# Designing a minibinder for a bacterial macroglobulin domain

The target was a macroglobulin domain-containing protein from Ktedonobacterales, and the sequence used may represent just one of its domains.

Target sequence: MPEVPKYRCGAWTSTSAPGAYGSITIYAKLTKDVTGVSGAMAQAVIHFKDSDVTLDARPVSDAGGYVNFALPLQGRQPRLSAATIDINFSVQGQTVHCSQAFFTPQ

Starting minibinder, 87 residues: SKLSEEEKEREKAEEARIVSGFQRELERAAEKYAHDPEKAAEEFRRLFREALEKLKGYKYARESFLAQEDFRFDFFMRLVEEAAKNQ

The site lay across a face of strands bearing the aromatic residues W12, Y27, Y66 and F102 and the charged residues R8, K29 and D62. Loops bordered it, including S14 to A17 and those carrying L80, A82 and T104.

All structures and binding effects described here were computed, and none was measured. Each trial made one or more replacements in the running best and was compared with it. The starting design had no reliably predicted position on the target.

## Helices 1 and 3 of the binder

Trial 1 made R78E in helix 3, reversing the charge of an arginine with no assignable contacts. The variant ranked lower and was dropped. It also lacked a dependable binding mode, so contacts could not explain the result.

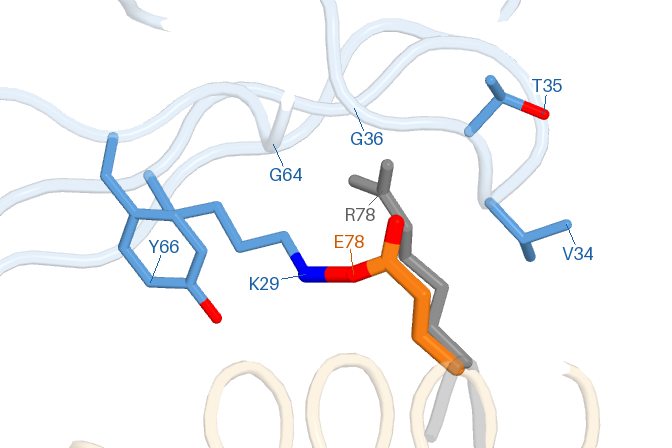
R78E near target K29 and Y66, with the old binder laid onto the new pose; in close-ups the old side chain is gray, the new one orange and the target's residues blue. Each close-up shows one of several predicted models, with close polar atoms joined by dashes; the text counts only contacts that most of the models share.

Trial 2 combined E27D+F75E, shortening an acid in helix 1 and exchanging a ring for an acid in helix 3. Neither original residue had a known partner. The predicted effect was negative, and the starting design stayed. Placement remained uncertain, and the two replacements could not be judged separately.

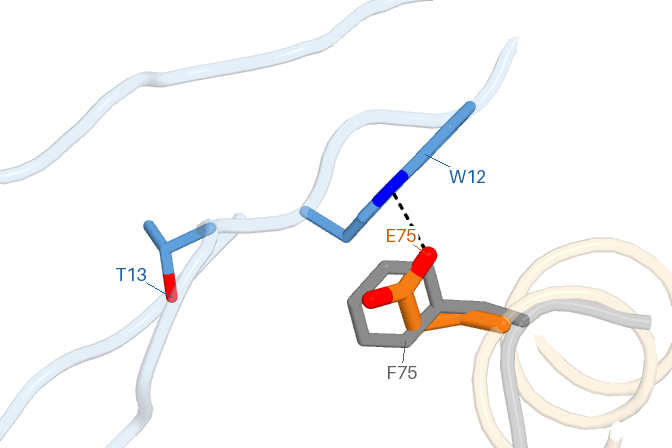
F75E near target W12 and T13, with the old binder laid onto the new pose.

Trial 3 tried S64I at a helix 3 serine, likewise without established contacts. This was expected to help greatly, and the variant became the running best. The binder now had a well-defined pose, with I64 against the target's F102. A branched hydrocarbon side chain probably covered that ring better than a small hydroxyl could.

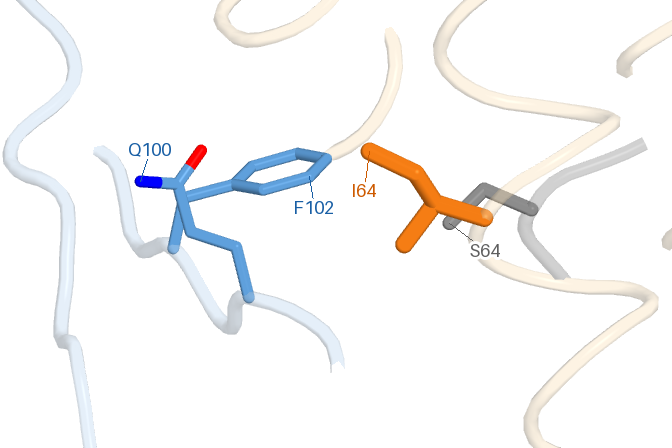
S64I with target Q100 and F102.

## The S14 to A17 loop and the aromatic strands

In trial 4, A16L enlarged a helix 1 alanine that rested against the target's S16 and A17. The variant was expected to be a much weaker binder and was rejected. It no longer settled on the site, suggesting that the helix lay too close to the loop to admit leucine.

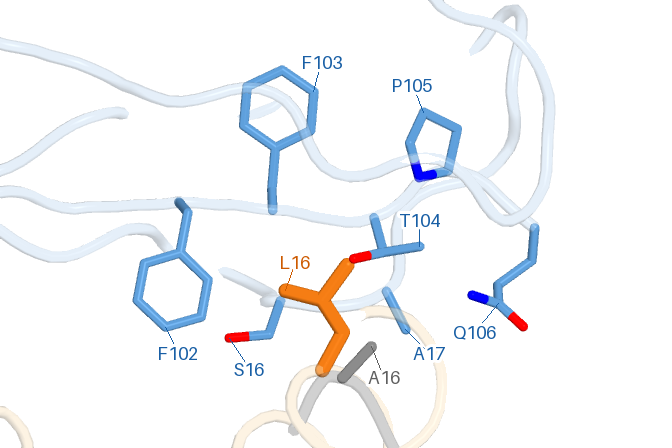
A16L laid onto the earlier pose, with target S16, A17, F102 and T104.

Trial 5 made F75L. The phenylalanine lay against the target's W12, Y27 and Y66, and also had a backbone hydrogen bond to Y66. The predicted effect was strongly negative, so F75 stayed. No reliable pose remained. Leucine is hydrophobic too, but it probably could not fill this aromatic patch as a broad, flat ring did.

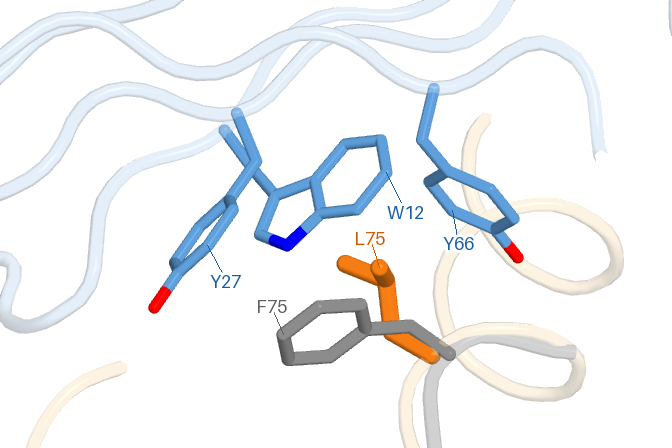
F75L laid onto the earlier pose, with target W12, Y27 and Y66.

Trial 6 paired Q23R+D74S. The binder's Q23 hydrogen-bonded to the target backbone at T13, S14 and S16 and leaned on T15, while its D74 formed a salt bridge with the target's K29. The pair ranked far lower and was discarded. The binding mode became uncertain. A bulky cation at the loop, the missing acid opposite K29, or both could have been responsible.

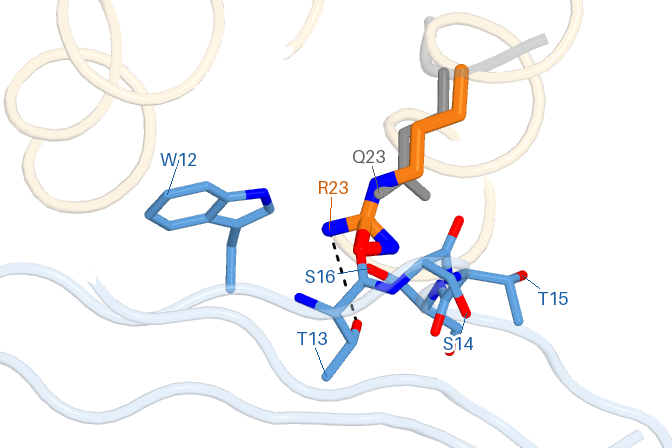
Q23R with target W12 through S16.

Trial 7 made Q23E alone, turning that loop-binding amide into an acid. It was expected to reduce affinity and was not kept. E23 still touched the target's T15 and hydrogen-bonded to S16 and its backbone, but the bonds to T13 and S14 were gone. Elsewhere, the binder's K12, I64 and D70 lost their respective contacts with target T104, F102 and R8. Unlike glutamine, a charged glutamate cannot donate hydrogen bonds, which may have mattered in this arrangement of the loop contacts.

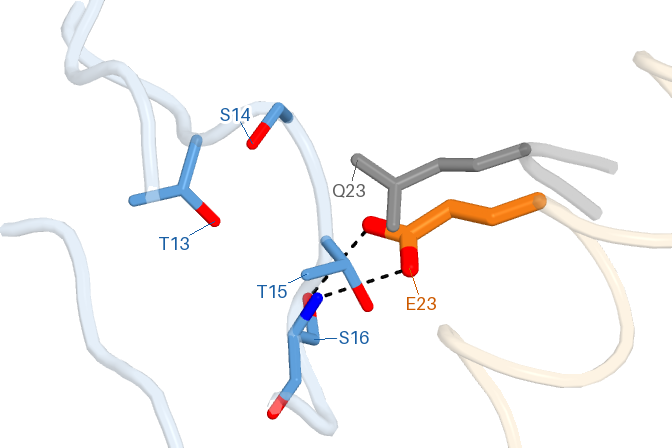
Q23E with target T13, S14, T15 and S16.

Trial 8 combined L26A+I64S. The binder's L26 had no persistent contact with the target, whereas I64 covered the target's F102. The combination was expected to hurt and was set aside. A26 remained out of contact, S64 only grazed the target's Q100, and the binder's K12 left the target's A82. Uncovering F102 fitted the lesson of trial 3, although L26A may also have contributed.

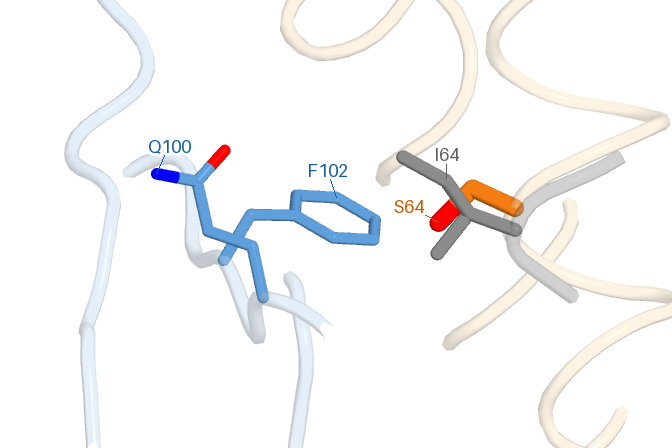
I64S with target Q100 and F102.

Trial 9 introduced R72F where the binder's arginine lay against the target's W12. The variant ranked much lower, and R72 was retained. The binder could no longer be placed with confidence. Arginine can drape its flexible chain and flat, charged tip over tryptophan, an arrangement that a stiffer phenylalanine perhaps could not reproduce.

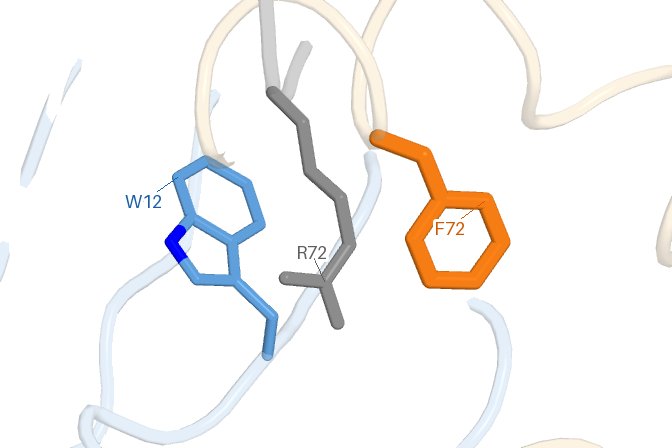
R72F with target W12.

## Helix 1 along the target's loops

Trial 10 made E9Q, neutralizing a glutamate that only brushed the target's A82. This was expected to enhance affinity greatly, and it was carried forward. Q9 hydrogen-bonded to the backbone of A82, although the binder's K12 lost its packing there and its Q23 lost the bond to target S14. The amide's ability to donate a hydrogen bond, or simply the removal of charge, may have suited this loop.

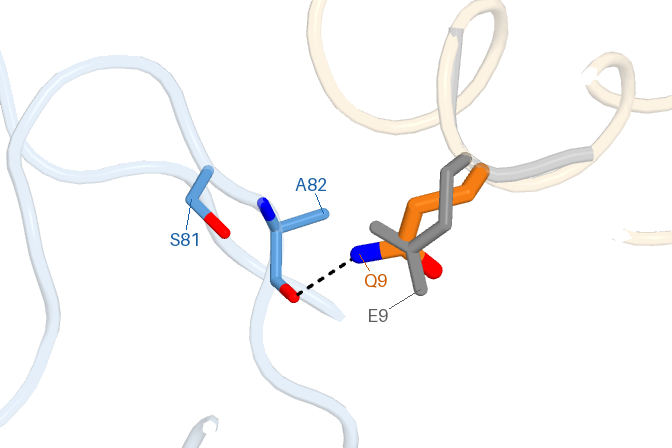
E9Q with target S81 and A82.

Trial 11 enlarged two binder residues through A16I+I64F. A16 sat against the target's S16 and A17, and I64 against its F102. The predicted effect was large and negative, and neither replacement was kept. No dependable pose emerged. Crowding at position 16 would agree with trial 4, so the result said little about phenylalanine at 64 by itself.

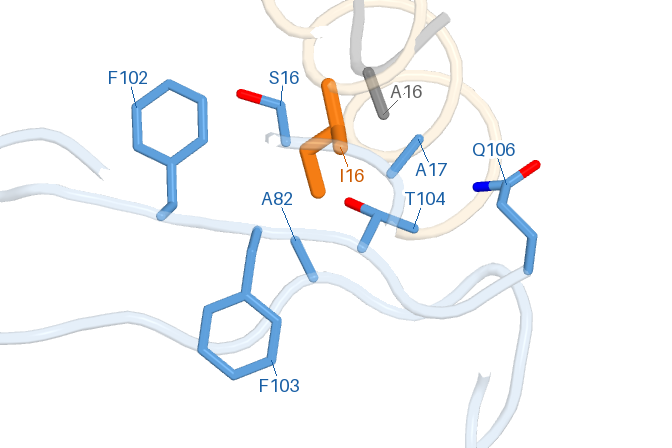
A16I laid onto the earlier pose, with target S16, A17, F102 and T104.

Trial 12 tested Q23E in the design carrying Q9. Here the binder's glutamine bonded to the target backbone at T13 and S16 and touched T15. The variant was expected to be a weaker binder and was dropped. E23 contacted T15 and S16 as in trial 7, but the T13 bond vanished and the binder's A16 left the target's A17. Glutamine again seemed the better fit while it could reach the backbone of T13.

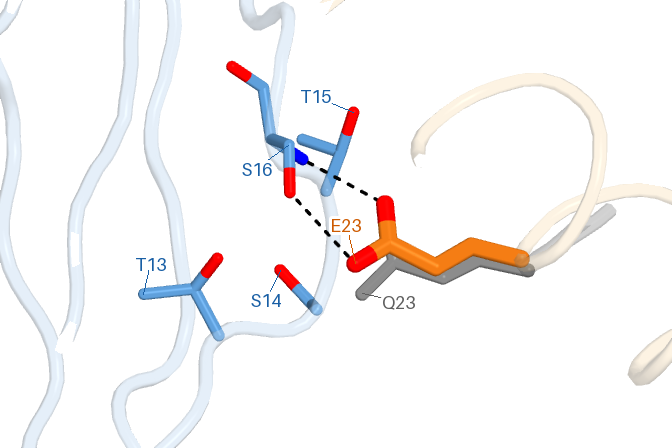
Q23E with target T13 through S16.

## The patch around K29 and Y66

Trial 13 combined D74E+F75L, altering the binder's salt bridge to target K29 and the ring that lay on target W12, Y27 and Y66. The pair was expected to hurt badly and was rejected. The pose became unreliable, as it had with F75L alone, so the longer acid could not be blamed on this evidence.

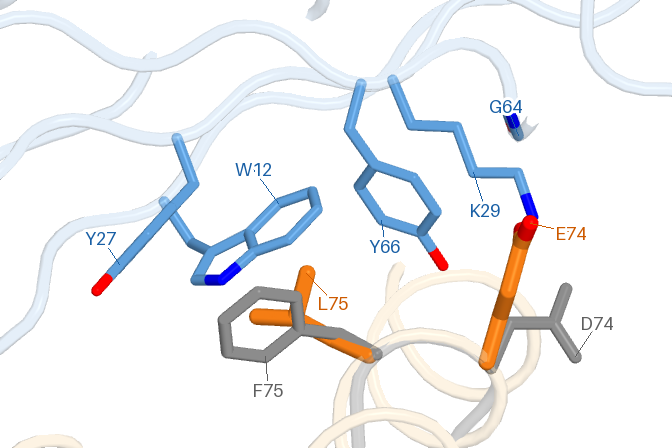
D74E+F75L laid onto the earlier pose, with target W12, Y27, K29 and Y66.

Trial 14 changed the same salt-bridging acid and packed ring through D74E+F75H. It ranked far below the running best, which stayed in place. This time the pose held. E74 kept the bridge to K29, and the binder's K12 regained the target's A82. H75 retained contact with W12 and Y27 and the backbone bond to Y66, but stopped packing against Y66. The smaller, more polar ring probably covered the patch less well, though a cost from D74E could not be excluded.

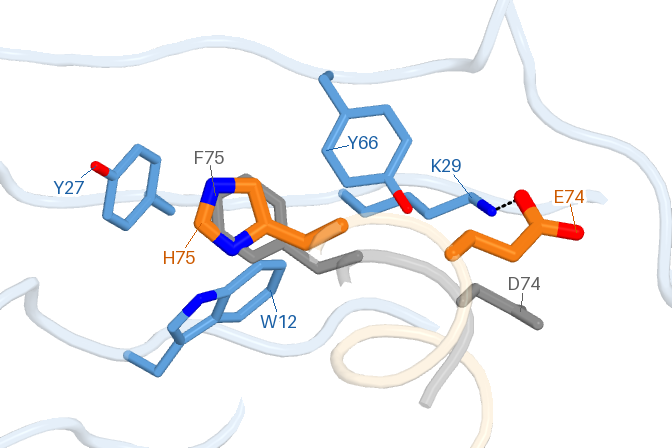
D74E+F75H with target W12, Y27, K29 and Y66.

## Helix 1 beside T15 and S16

Trial 15 made S20D at a binder serine that touched the target's A17. The predicted effect was positive, giving a new running best. D20 kept that contact and added a hydrogen bond to T15 and a backbone hydrogen bond to S16. Its carboxylate plausibly suited the loop's hydrogen-bond donors.

Other helix 1 contacts shifted too. The binder's Q9 traded its bond to target A82 for packing on L80, its K12 moved from target T84 and F102 to A82, and its A16 gained a backbone bond to target S16.

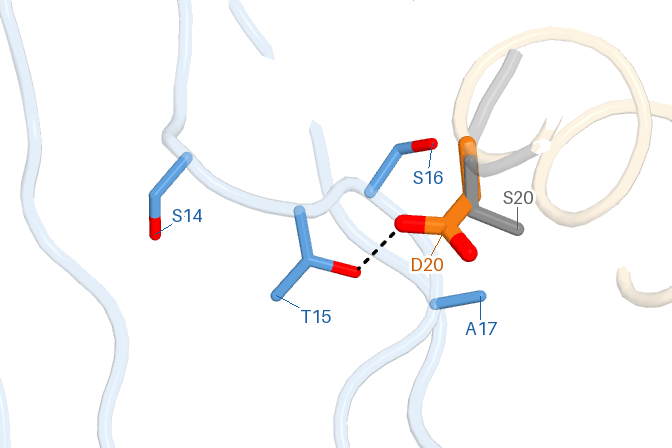
S20D with target S14, T15, S16 and A17.

Trial 16 removed two binder acids through D20T+D74F. D20 engaged the target's T15, S16 and A17, and D74 paired with its K29. This was expected to reduce affinity sharply, so both aspartates stayed. The variant had no settled position on the target. Losing either set of polar interactions could have contributed.

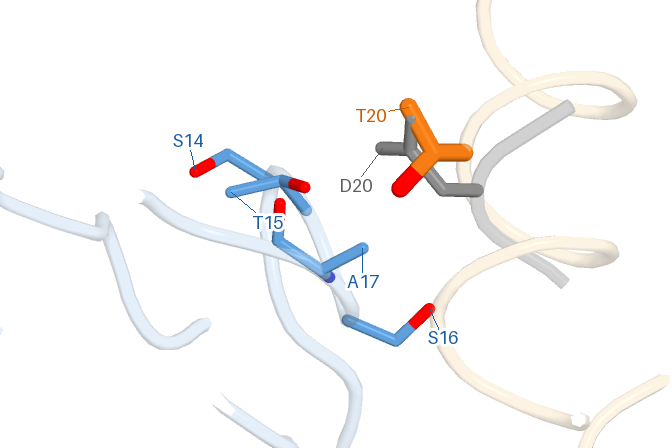
D20T laid onto the earlier pose, with target S14 through A17.

Trial 17 combined K12A+Q23E. The binder's K12 rested on the target's A82, and its Q23 by now made only glancing contact with target S14. The variant was expected to be a stronger binder, and both replacements were kept.

A12 made a backbone hydrogen bond to the target's T104, while E23 touched T15 and bonded to S16 and its backbone. The binder's E15 gained packing on target F102, and its Q68 a bond to the backbone of target Q100. Meanwhile, binder A16 and D20 lost their contacts with target S16. Glutamate may have cost less now that glutamine had little to give up, or trimming K12 may have let the helix sit better. The trial did not separate these possibilities.

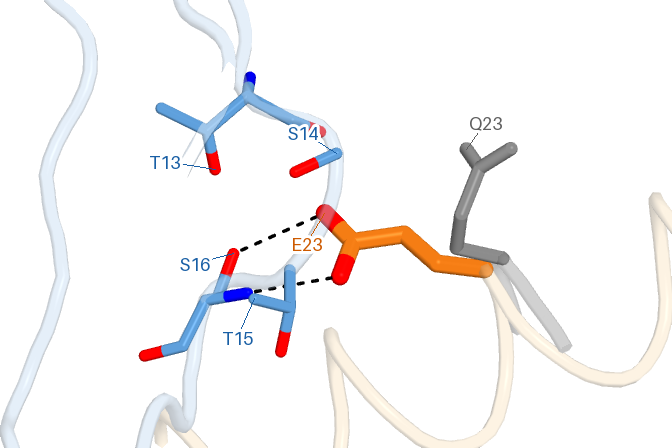
Q23E with target T13, S14, T15 and S16.

## The whole interface

The design from trial 17 was the best overall. It carried E9Q+K12A+S20D+Q23E+S64I, ranked far higher than the start and had a confidently predicted interface.

Final sequence: SKLSEEEKQREAAEEARIVDGFERELERAAEKYAHDPEKAAEEFRRLFREALEKLKGYKYAREIFLAQEDFRFDFFMRLVEEAAKNQ

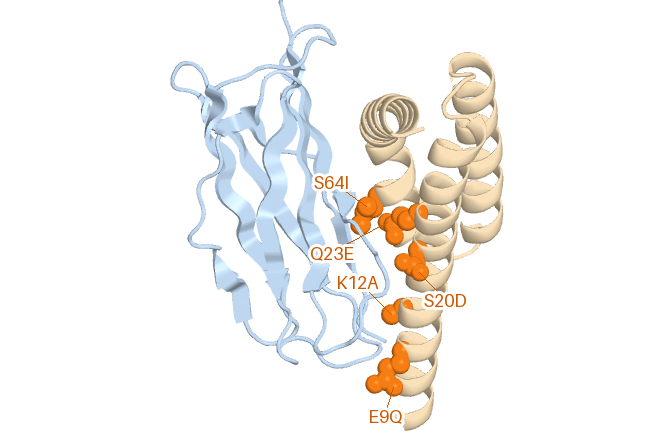
The final complex, with the target pale blue, the binder pale orange and the side chains that differ from the start as orange spheres.

On helix 3, the predictions favored hydrophobic cover for the target's aromatic residues: isoleucine at binder position 64 against F102, and phenylalanine at 75 against W12, Y27 and Y66. Arginine at 72 was preferred to phenylalanine beside W12. The binder's F71 also spanned target R8 to G10, W12 and K29, but was never varied. Around this core, binder D70, D74 and R78 formed salt bridges with target R8, K29 and D62, respectively, though their individual worth in this pose was not isolated.

On helix 1, the predictions favored small or polar side chains along the target's loops: glutamine at binder position 9 near L80 and A82, alanine at 16 against A17, and aspartate at 20 beside T15. Alanine at 12 and glutamate at 23 were favored only as a pair, in a design that already carried D20.

The predictions argued against added bulk at position 16, leucine at 75, phenylalanine at 72, and exchanging Q23 for an acid while it still bonded to the target's loop backbone. Every combination that removed the acid at 74 or changed F75 also ranked lower, so the favored design kept both.